# Varying a nanobody against a Levilactobacillus DUF2969 protein

The target is a DUF2969 domain-containing protein from Levilactobacillus.

Target sequence: MSKREKSVQVTIDEQKLPDGQKASILKIGSDTIGTVTPVEDRFEAQLNDGDVYRVKSVDEGVELLLRDYHLHRG

Starting nanobody, numbered sequentially along the chain: EVQLLESGGGEVQPGGSLRLSCAASGFTFSSYAMSWYRQAPGKQREWVSTIFRRGLTLYAESVKGRFTISRDNAKNTLYLQMSSLRAEDTAVYYCARLTLRPGFNLNTGNGAVWGQGTLVTVKP

The two are predicted to dock like this:
């Protein structure tokens, strides 16, 4: 495995919540960087201990989390 | 009937430039993150670049600074501007519509819809 072939490893995993709902877990490598959780008829995206944002879909949440993550990483 | 049709591939000298296009049809183009992937002979398909619906872009480290991904939602077209091309950029380049759901892995493009590919050859 070449270090130059190791690219951004963005993945989306699933986590079952205590109430039976399922959250989408955004990861980069092995690190969880944020979650997109269903709340009523929408979703809430949260980057680790950051603010919570209301979004209409998992897709919107993932992009928002990645945008904020990349702004803080340069 | 989702269709992705790549074009713009060809032969080029090292240091040269090419612009790839991907014409999309059969879905609401502006609602999806789109990516380019490539597969060199004898290697696994690898991720090159992604542009999200609101314009966020990501690049593989090996192409950062040399390739620019863009989209024109009015024309349902995804682009990849390639410059400073190297022999190691030789590959079939694939357009992909991403599915951002659990199970997604950017490096493999799990769950994506794929085009047929366009060949880019950078001469030695």
């Amino acid at each position: 495995m070449s270090k130059r072939e190791k690219s951004v490893q963005v993945t989306i995993d699933e986590q079952k919540l205590p109430d039976g709902q399922k959250a989408s877990i955004l990861k980069i490598g092995s690190d969880t960087i944020g979650t997109v959780t269903p709340v009523e008829d929408r979703f809430e995206a949260q980057l680790n201990d950051g603010d919570v944002y209301r979004v209409k879909s998992v897709d919107e949440g993932v992009e928002l989390l990645l945008r904020d993550y990349h702004l803080h990483r340069g | 009937e989702v269709q992705l049709l790549e074009s713009g591939g060809g032969e080029v000298q090292p240091g040269g430039s090419l612009r790839l296009s991907c014409a999309a049809s059969g879905f609401t183009f502006s609602s999806y993150a789109m990516s380019w992937y490539r597969q060199a002979p004898g290697k696994q398909r690898e991720w090159v670049s992604t542009i999200f619906r609101r314009g966020l872009t990501l690049y593989a480290e090996s192409v950062k600074g040399r390739f620019t991904i863009s989209r024109d939602n009015a024309k349902n077209t995804l682009y990849l501007q390639m410059s400073s091309l190297r022999a190691e950029d030789t590959a079939v380049y694939y357009c992909a519509r991403l599915t951002l759901r659990p199970g997604f892995n950017l490096n493999t493009g799990n769950g994506a819809v794929w085009g047929q590919g366009t060949l880019v050859t950078v001469k030695p």

Every structure and outcome here is predicted, and none rests on a binding measurement.

## CDR2 and CDR3 along the target helix

What does R54→L do in the binder's CDR2? The arginine lies against target E63, and backbone hydrogen bonds link it to target E63 and R67.

Computed binding goes up, and this candidate becomes the working design. L54 keeps the contact and the backbone bond with E63, while the bond to R67 and a contact between binder L100 and target I12 drop out. Nothing new forms, so the contacts do not explain the gain.

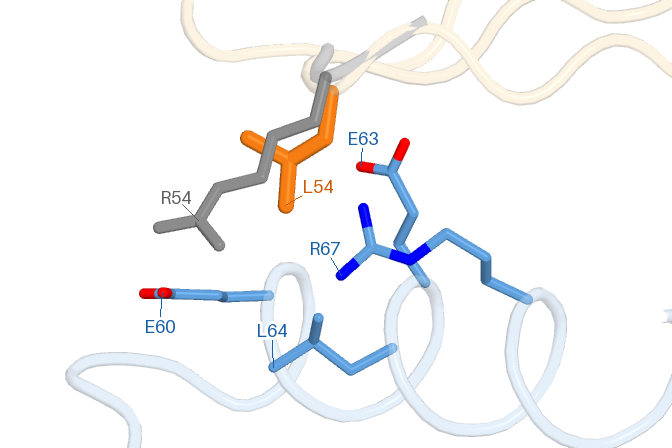
R54→L, with the old side chain in gray, the new one in orange, and target E60, E63, L64 and R67 in blue. The close-ups each come from a single predicted structure, whose polar contacts are dashed; only those that persist from model to model count as bonds in the text.

How does L100→S in CDR3 fare? The leucine rests on D59 and V62 of the target helix.

The candidate comes out far behind in the prediction, and L100 stays. The serine variant cannot be placed on the target with confidence, so there are no new contacts to read. A small polar side chain probably cannot replace leucine's nonpolar cover over V62.

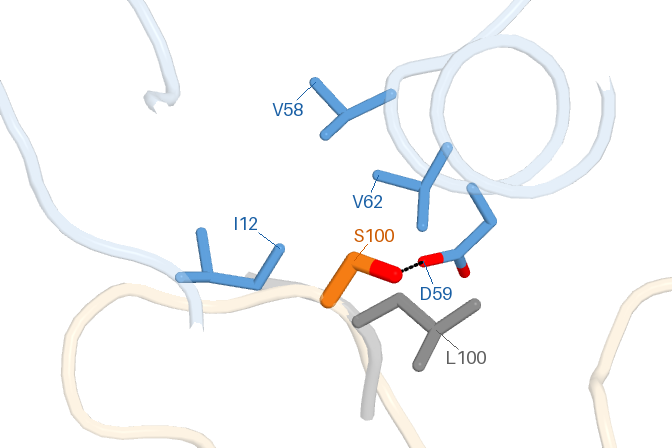
L100→S beside target I12, V58, D59 and V62.

What happens when F52→Y adds a hydroxyl to a CDR2 ring? The phenylalanine sits against target E63 and L66.

Computed binding goes down sharply, so F52 is retained. Tyrosine touches the same residues, but binder L54 loses its side-chain contact with E63 and binder G55 its backbone bond to it. New CDR3 contacts, from L100 to target D59 and from F104 to target V10, do not compensate. The hydroxyl may crowd a snug site and shift the neighboring loop.

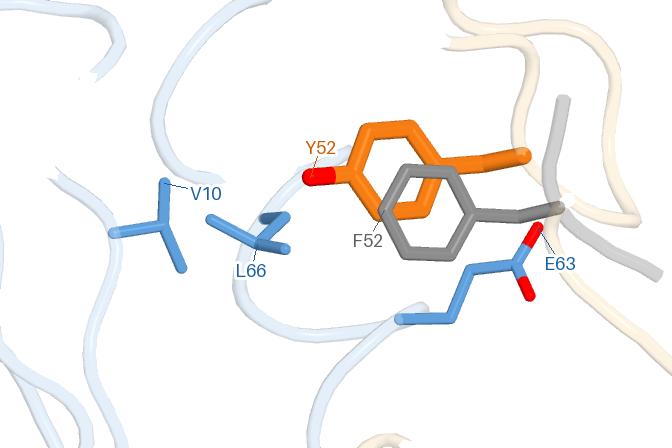
F52→Y with target V10, E63 and L66.

## CDR3 near the start of the target strand

What is the effect of N107→L? This CDR3 asparagine only grazes target S7, V8 and Q9.

Leucine comes out ahead in the prediction and joins L54 in the working design. It settles against V8 and Q9. The likely benefit is that a loosely engaged polar group gives way to one that can bury nonpolar surface against the valine.

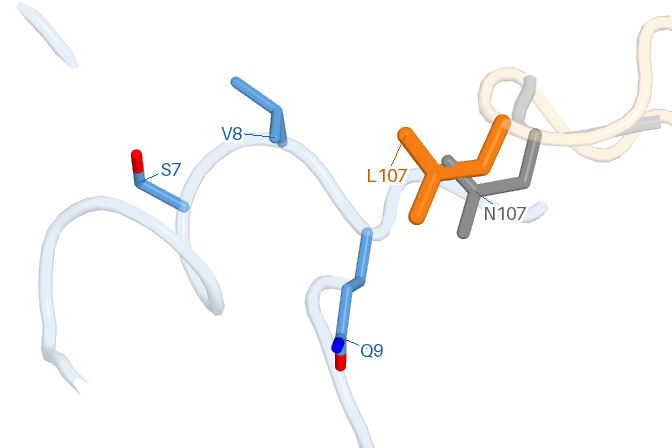
N107→L next to target S7, V8 and Q9.

And what of L107→G, which removes the side chain now lying on target V8 and Q9?

Computed binding goes down, and the working design keeps L107. Glycine forms a main-chain hydrogen bond with V8 but gives up the packing. With both asparagine and glycine trailing leucine, nonpolar bulk seems to be what this position contributes.

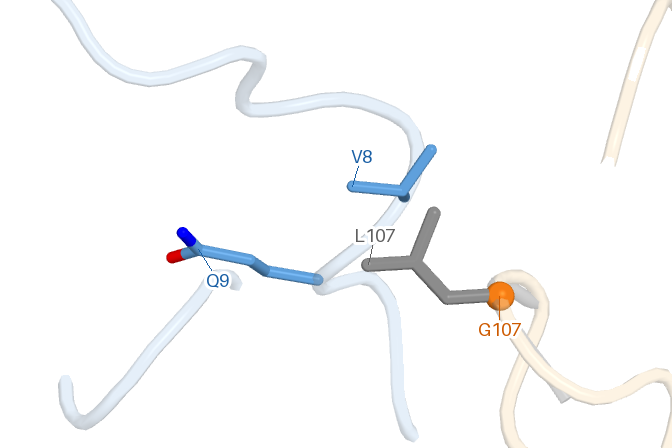
L107→G alongside target V8 and Q9.

## The helix face from D59 to H70

How does the interface respond to L58→N in CDR2? The leucine leans on target H70.

This candidate falls far behind in the prediction and is set aside. N58 hydrogen-bonds to H70, but binder G55 and L56 lose their backbone bonds to target E63. Contacts also appear from binder L56, L100 and P102 to target H70, D59 and S24, respectively. Leucine against the histidine ring may seat CDR2 in a way that a hydrogen bond, which must compete with water, cannot.

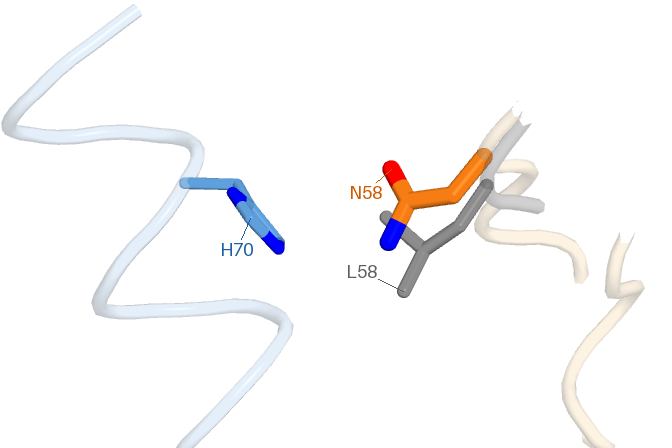
L58→N and target H70.

What follows from L100→H, which puts a polar ring where the binder's leucine meets target D59 and V62?

Computed binding goes down steeply, and leucine remains. Histidine touches target I12, D59 and V62 and forms both backbone and side-chain hydrogen bonds with D59. In CDR2, however, G55 and L56 lose their backbone bonds to target E63, and L56 leaves target R67. Framework K64 also comes near the like-charged target R4. Fitting the ring may tilt the whole binder, so that extra local contacts carry a cost elsewhere.

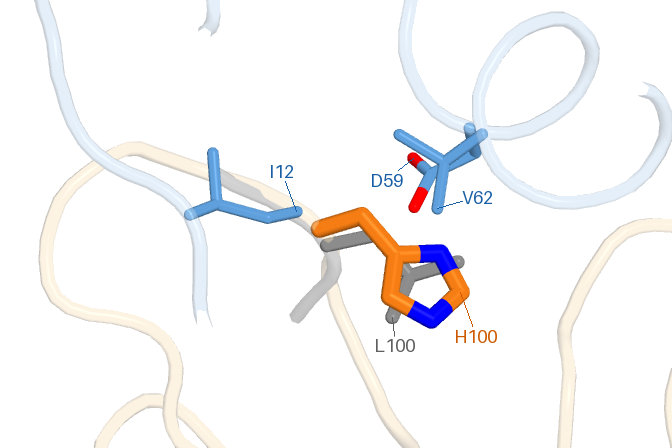
L100→H among target I12, D59 and V62.

What does L54→R do, returning arginine to CDR2 with L107 in place? The leucine at 54 currently touches target E63 and L64 and has a backbone bond to E63.

The prediction is about level, so L54 stays. Arginine keeps both interactions with E63, gives up the L64 contact, and adds a backbone bond to target R67 and a salt bridge to target E60. These may roughly cancel. Because the reversal does not undo the earlier gain, leucine's advantage here looks uncertain or dependent on context.

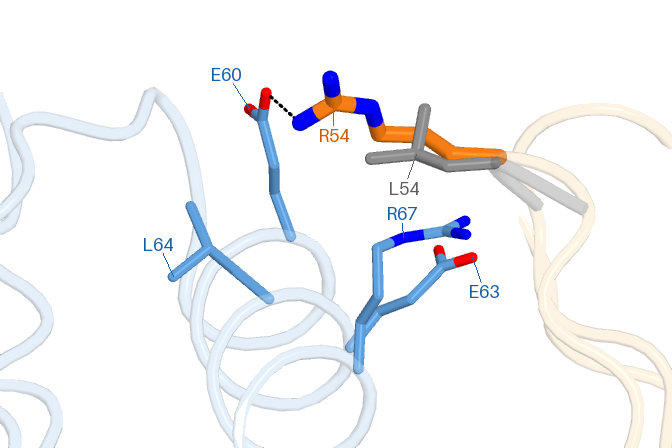
L54→R with target E60, E63, L64 and R67.

How does R101→S in CDR3 compare? The arginine forms a salt bridge with target D59.

Computed binding hardly moves, and R101 is kept. Serine loses the bridge and only brushes target I12. The charge pair apparently adds little, perhaps because its attraction is offset by the cost of shedding water and immobilizing a long side chain.

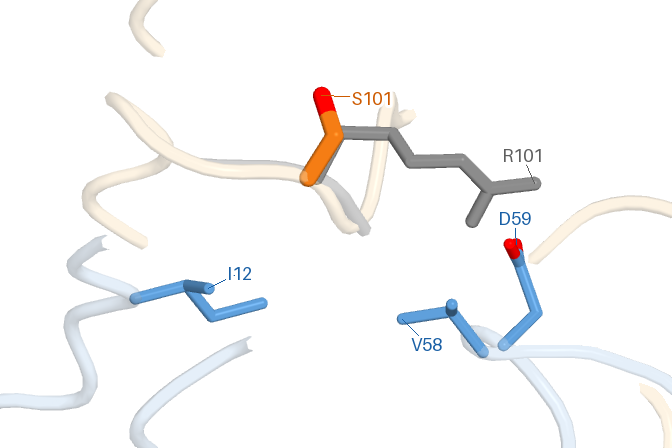
R101→S near target I12, V58 and D59.

## CDR3 between helix and strand

What comes of L100→G, which leaves no side chain where the binder's leucine contacts target D59 and V62?

Glycine comes out far behind in the prediction and is not carried forward. It has a backbone bond to D59, but the packing is gone. Binder R101 also loses its salt bridge to D59, and binder P102 parts from target I12 and D13. Since that bridge seemed dispensable, the vacated space and a more flexible loop are the likelier causes.

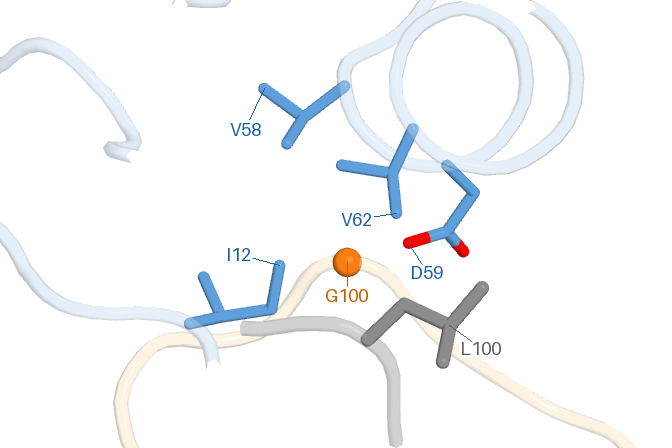
L100→G shown with target I12, V58, D59 and V62.

What happens when F104→H exchanges one CDR3 ring for another? The phenylalanine lies against target I12, and their main chains share a hydrogen bond.

Computed binding goes down by a wide margin, so F104 stays. Histidine preserves both interactions, while binder L100 gains a backbone bond to target D59 and binder P102 reaches target S24. The contacts alone do not account for the loss. One possibility is that a smaller, more polar ring is costlier to bury beside isoleucine.

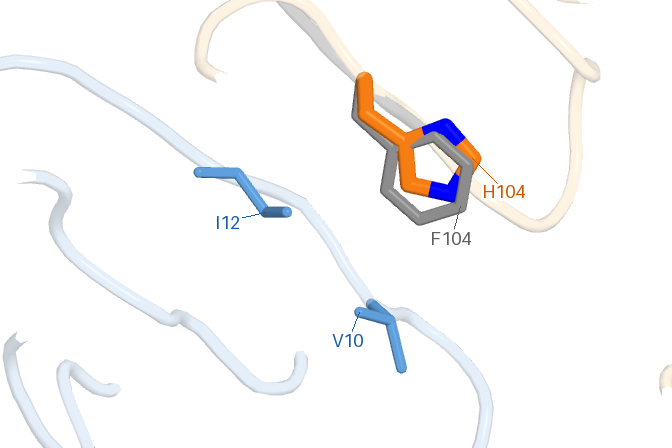
F104→H beside target V10 and I12.

## The CDR2 turn around target E63

What does R53→A bring? This binder arginine engages the target through a backbone hydrogen bond to E63.

Alanine comes out ahead in the prediction, and the working design now carries A53, L54 and L107. The backbone bond persists, and binder R101 gains a contact with target V58. The long charged side chain had no evident partner, so trimming it may let the binder settle more comfortably.

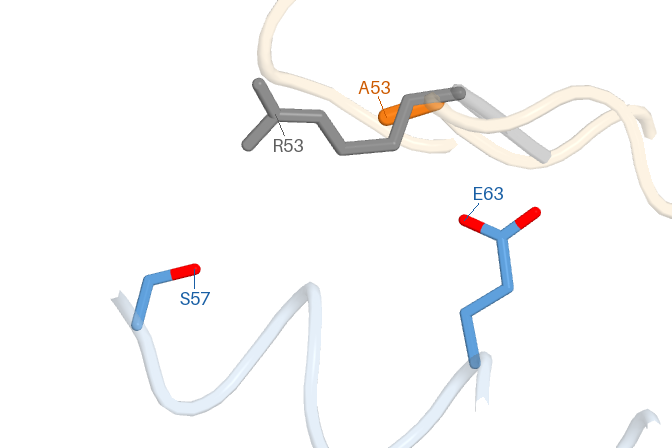
R53→A with target S57 and E63.

How does G55→N play out in the same turn? The glycine also has a backbone bond to target E63.

Computed binding is essentially unchanged, and G55 remains. Asparagine makes the same bond and adds no contact. It adopts glycine-like turn shapes more readily than most residues, which may be why it is tolerated.

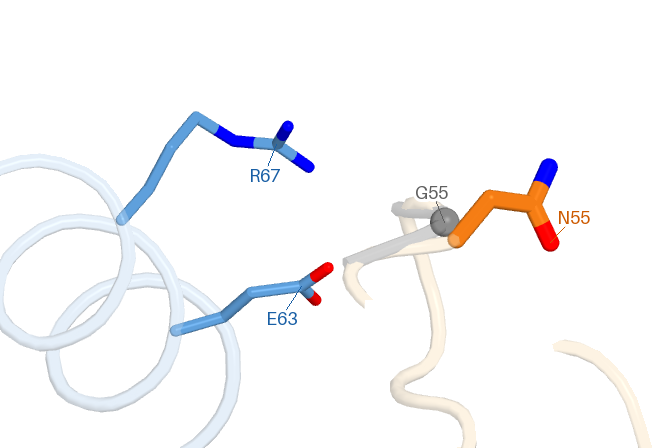
G55→N near target E63 and R67.

## Loop contacts across strand and helix

What is the result of P102→V in CDR3? The proline lies along I12, D13 and E14 of the target strand.

The two come out about even in the prediction, and proline is retained. Valine touches D13 and E14 but not I12, while binder L54 picks up a contact with target E60. Another compact nonpolar residue seems able to serve here without proline's rigid ring.

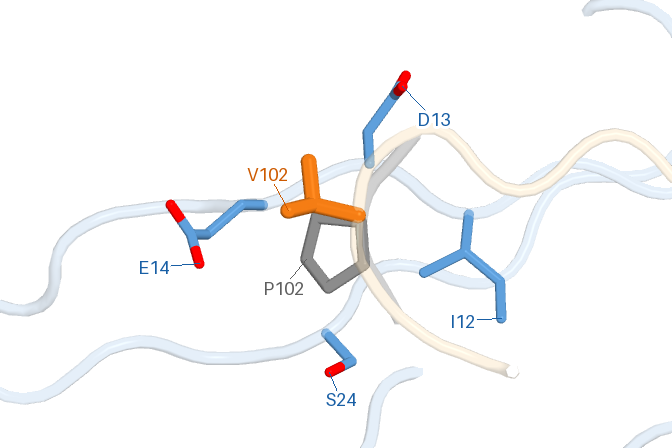
P102→V alongside target I12, D13, E14 and S24.

What about L54→E, which puts a negative charge in CDR2? In the current working design, the leucine rests on target E63 and has backbone bonds to target E63 and R67.

Computed binding holds roughly steady, and L54 stays. Glutamate keeps all of these interactions despite the acidic target surface nearby. With either charge able to match leucine, the position probably works mainly through its backbone.

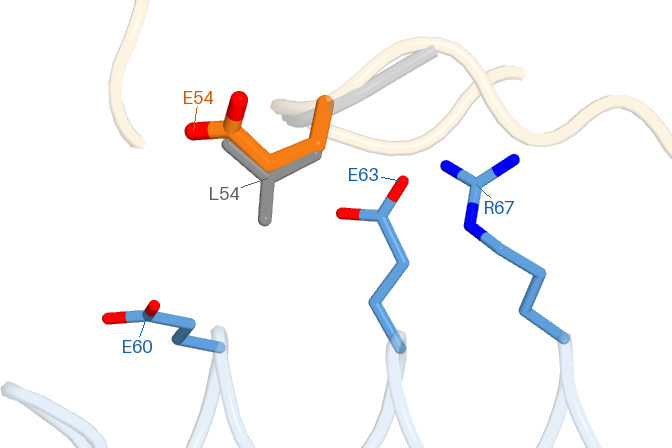
L54→E with target E60, E63 and R67.

How does L100→R fare, placing a positive charge where the binder's leucine touches target D59 and V62?

It lands far behind in the prediction, leaving the working design as it is. Arginine contacts D59 and forms a salt bridge with it, but no longer covers V62. Binder R101 loses its own bridge to D59 and its contact with target V58, and binder P102 leaves target I12, although binder F104 gains target V10. The new charge pair seems merely to displace an existing one while sacrificing leucine's fit.

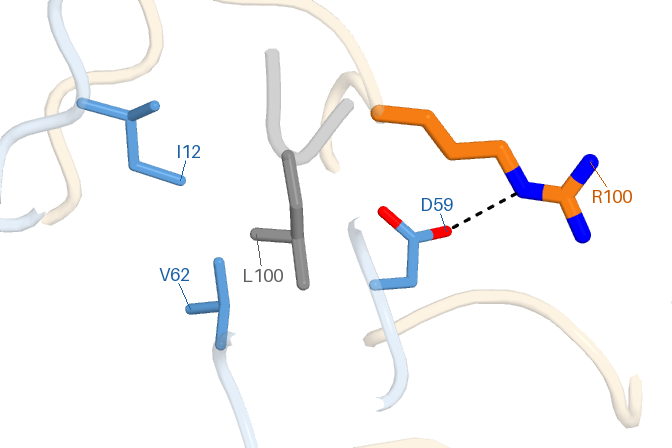
L100→R among target I12, D59 and V62.

## The whole interface

The best design overall carries R53→A + R54→L + N107→L and comes out far ahead of the start in the prediction, with a confidently modelled interface.

Its sequence: EVQLLESGGGEVQPGGSLRLSCAASGFTFSSYAMSWYRQAPGKQREWVSTIFALGLTLYAESVKGRFTISRDNAKNTLYLQMSSLRAEDTAVYYCARLTLRPGFNLLTGNGAVWGQGTLVTVKP

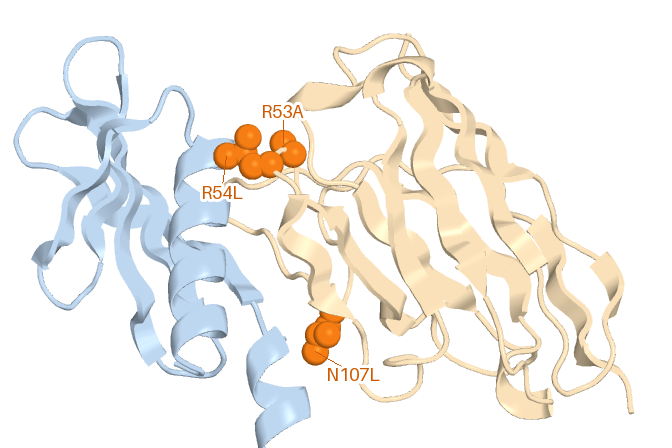
The final complex, with the target in pale blue, the binder in pale orange, and side chains that differ from the start as orange spheres.

Along the target helix, the predictions favor nonpolar binder side chains of a particular shape: F52 against target E63 and L66, L58 against target H70, and L100 against target D59 and V62. Tyrosine at 52, asparagine at 58, and serine, glycine, histidine or arginine at 100 all lower computed binding greatly. Binder L56 also lies on this helix, but its side chain is untested.

Along the target strand, the modelled CDR3 pairs main chain to main chain, with G103 and F104 bonded to target I12 and L106 to target V10. The predictions favor nonpolar cover alongside this pairing: phenylalanine over histidine at binder position 104, and leucine over asparagine or glycine at 107.

The CDR2 turn from 53 to 56 holds target E63 through backbone bonds and allows more choice of side chain. Alanine is preferred to arginine at 53, while 54 and 55 tolerate the alternatives tried, as do CDR3 positions 101 and 102. Above all, the predictions favor keeping the fitted nonpolar residues at 52, 58, 100 and 104 and avoiding polar replacements there, even those that offer a new hydrogen bond or salt bridge.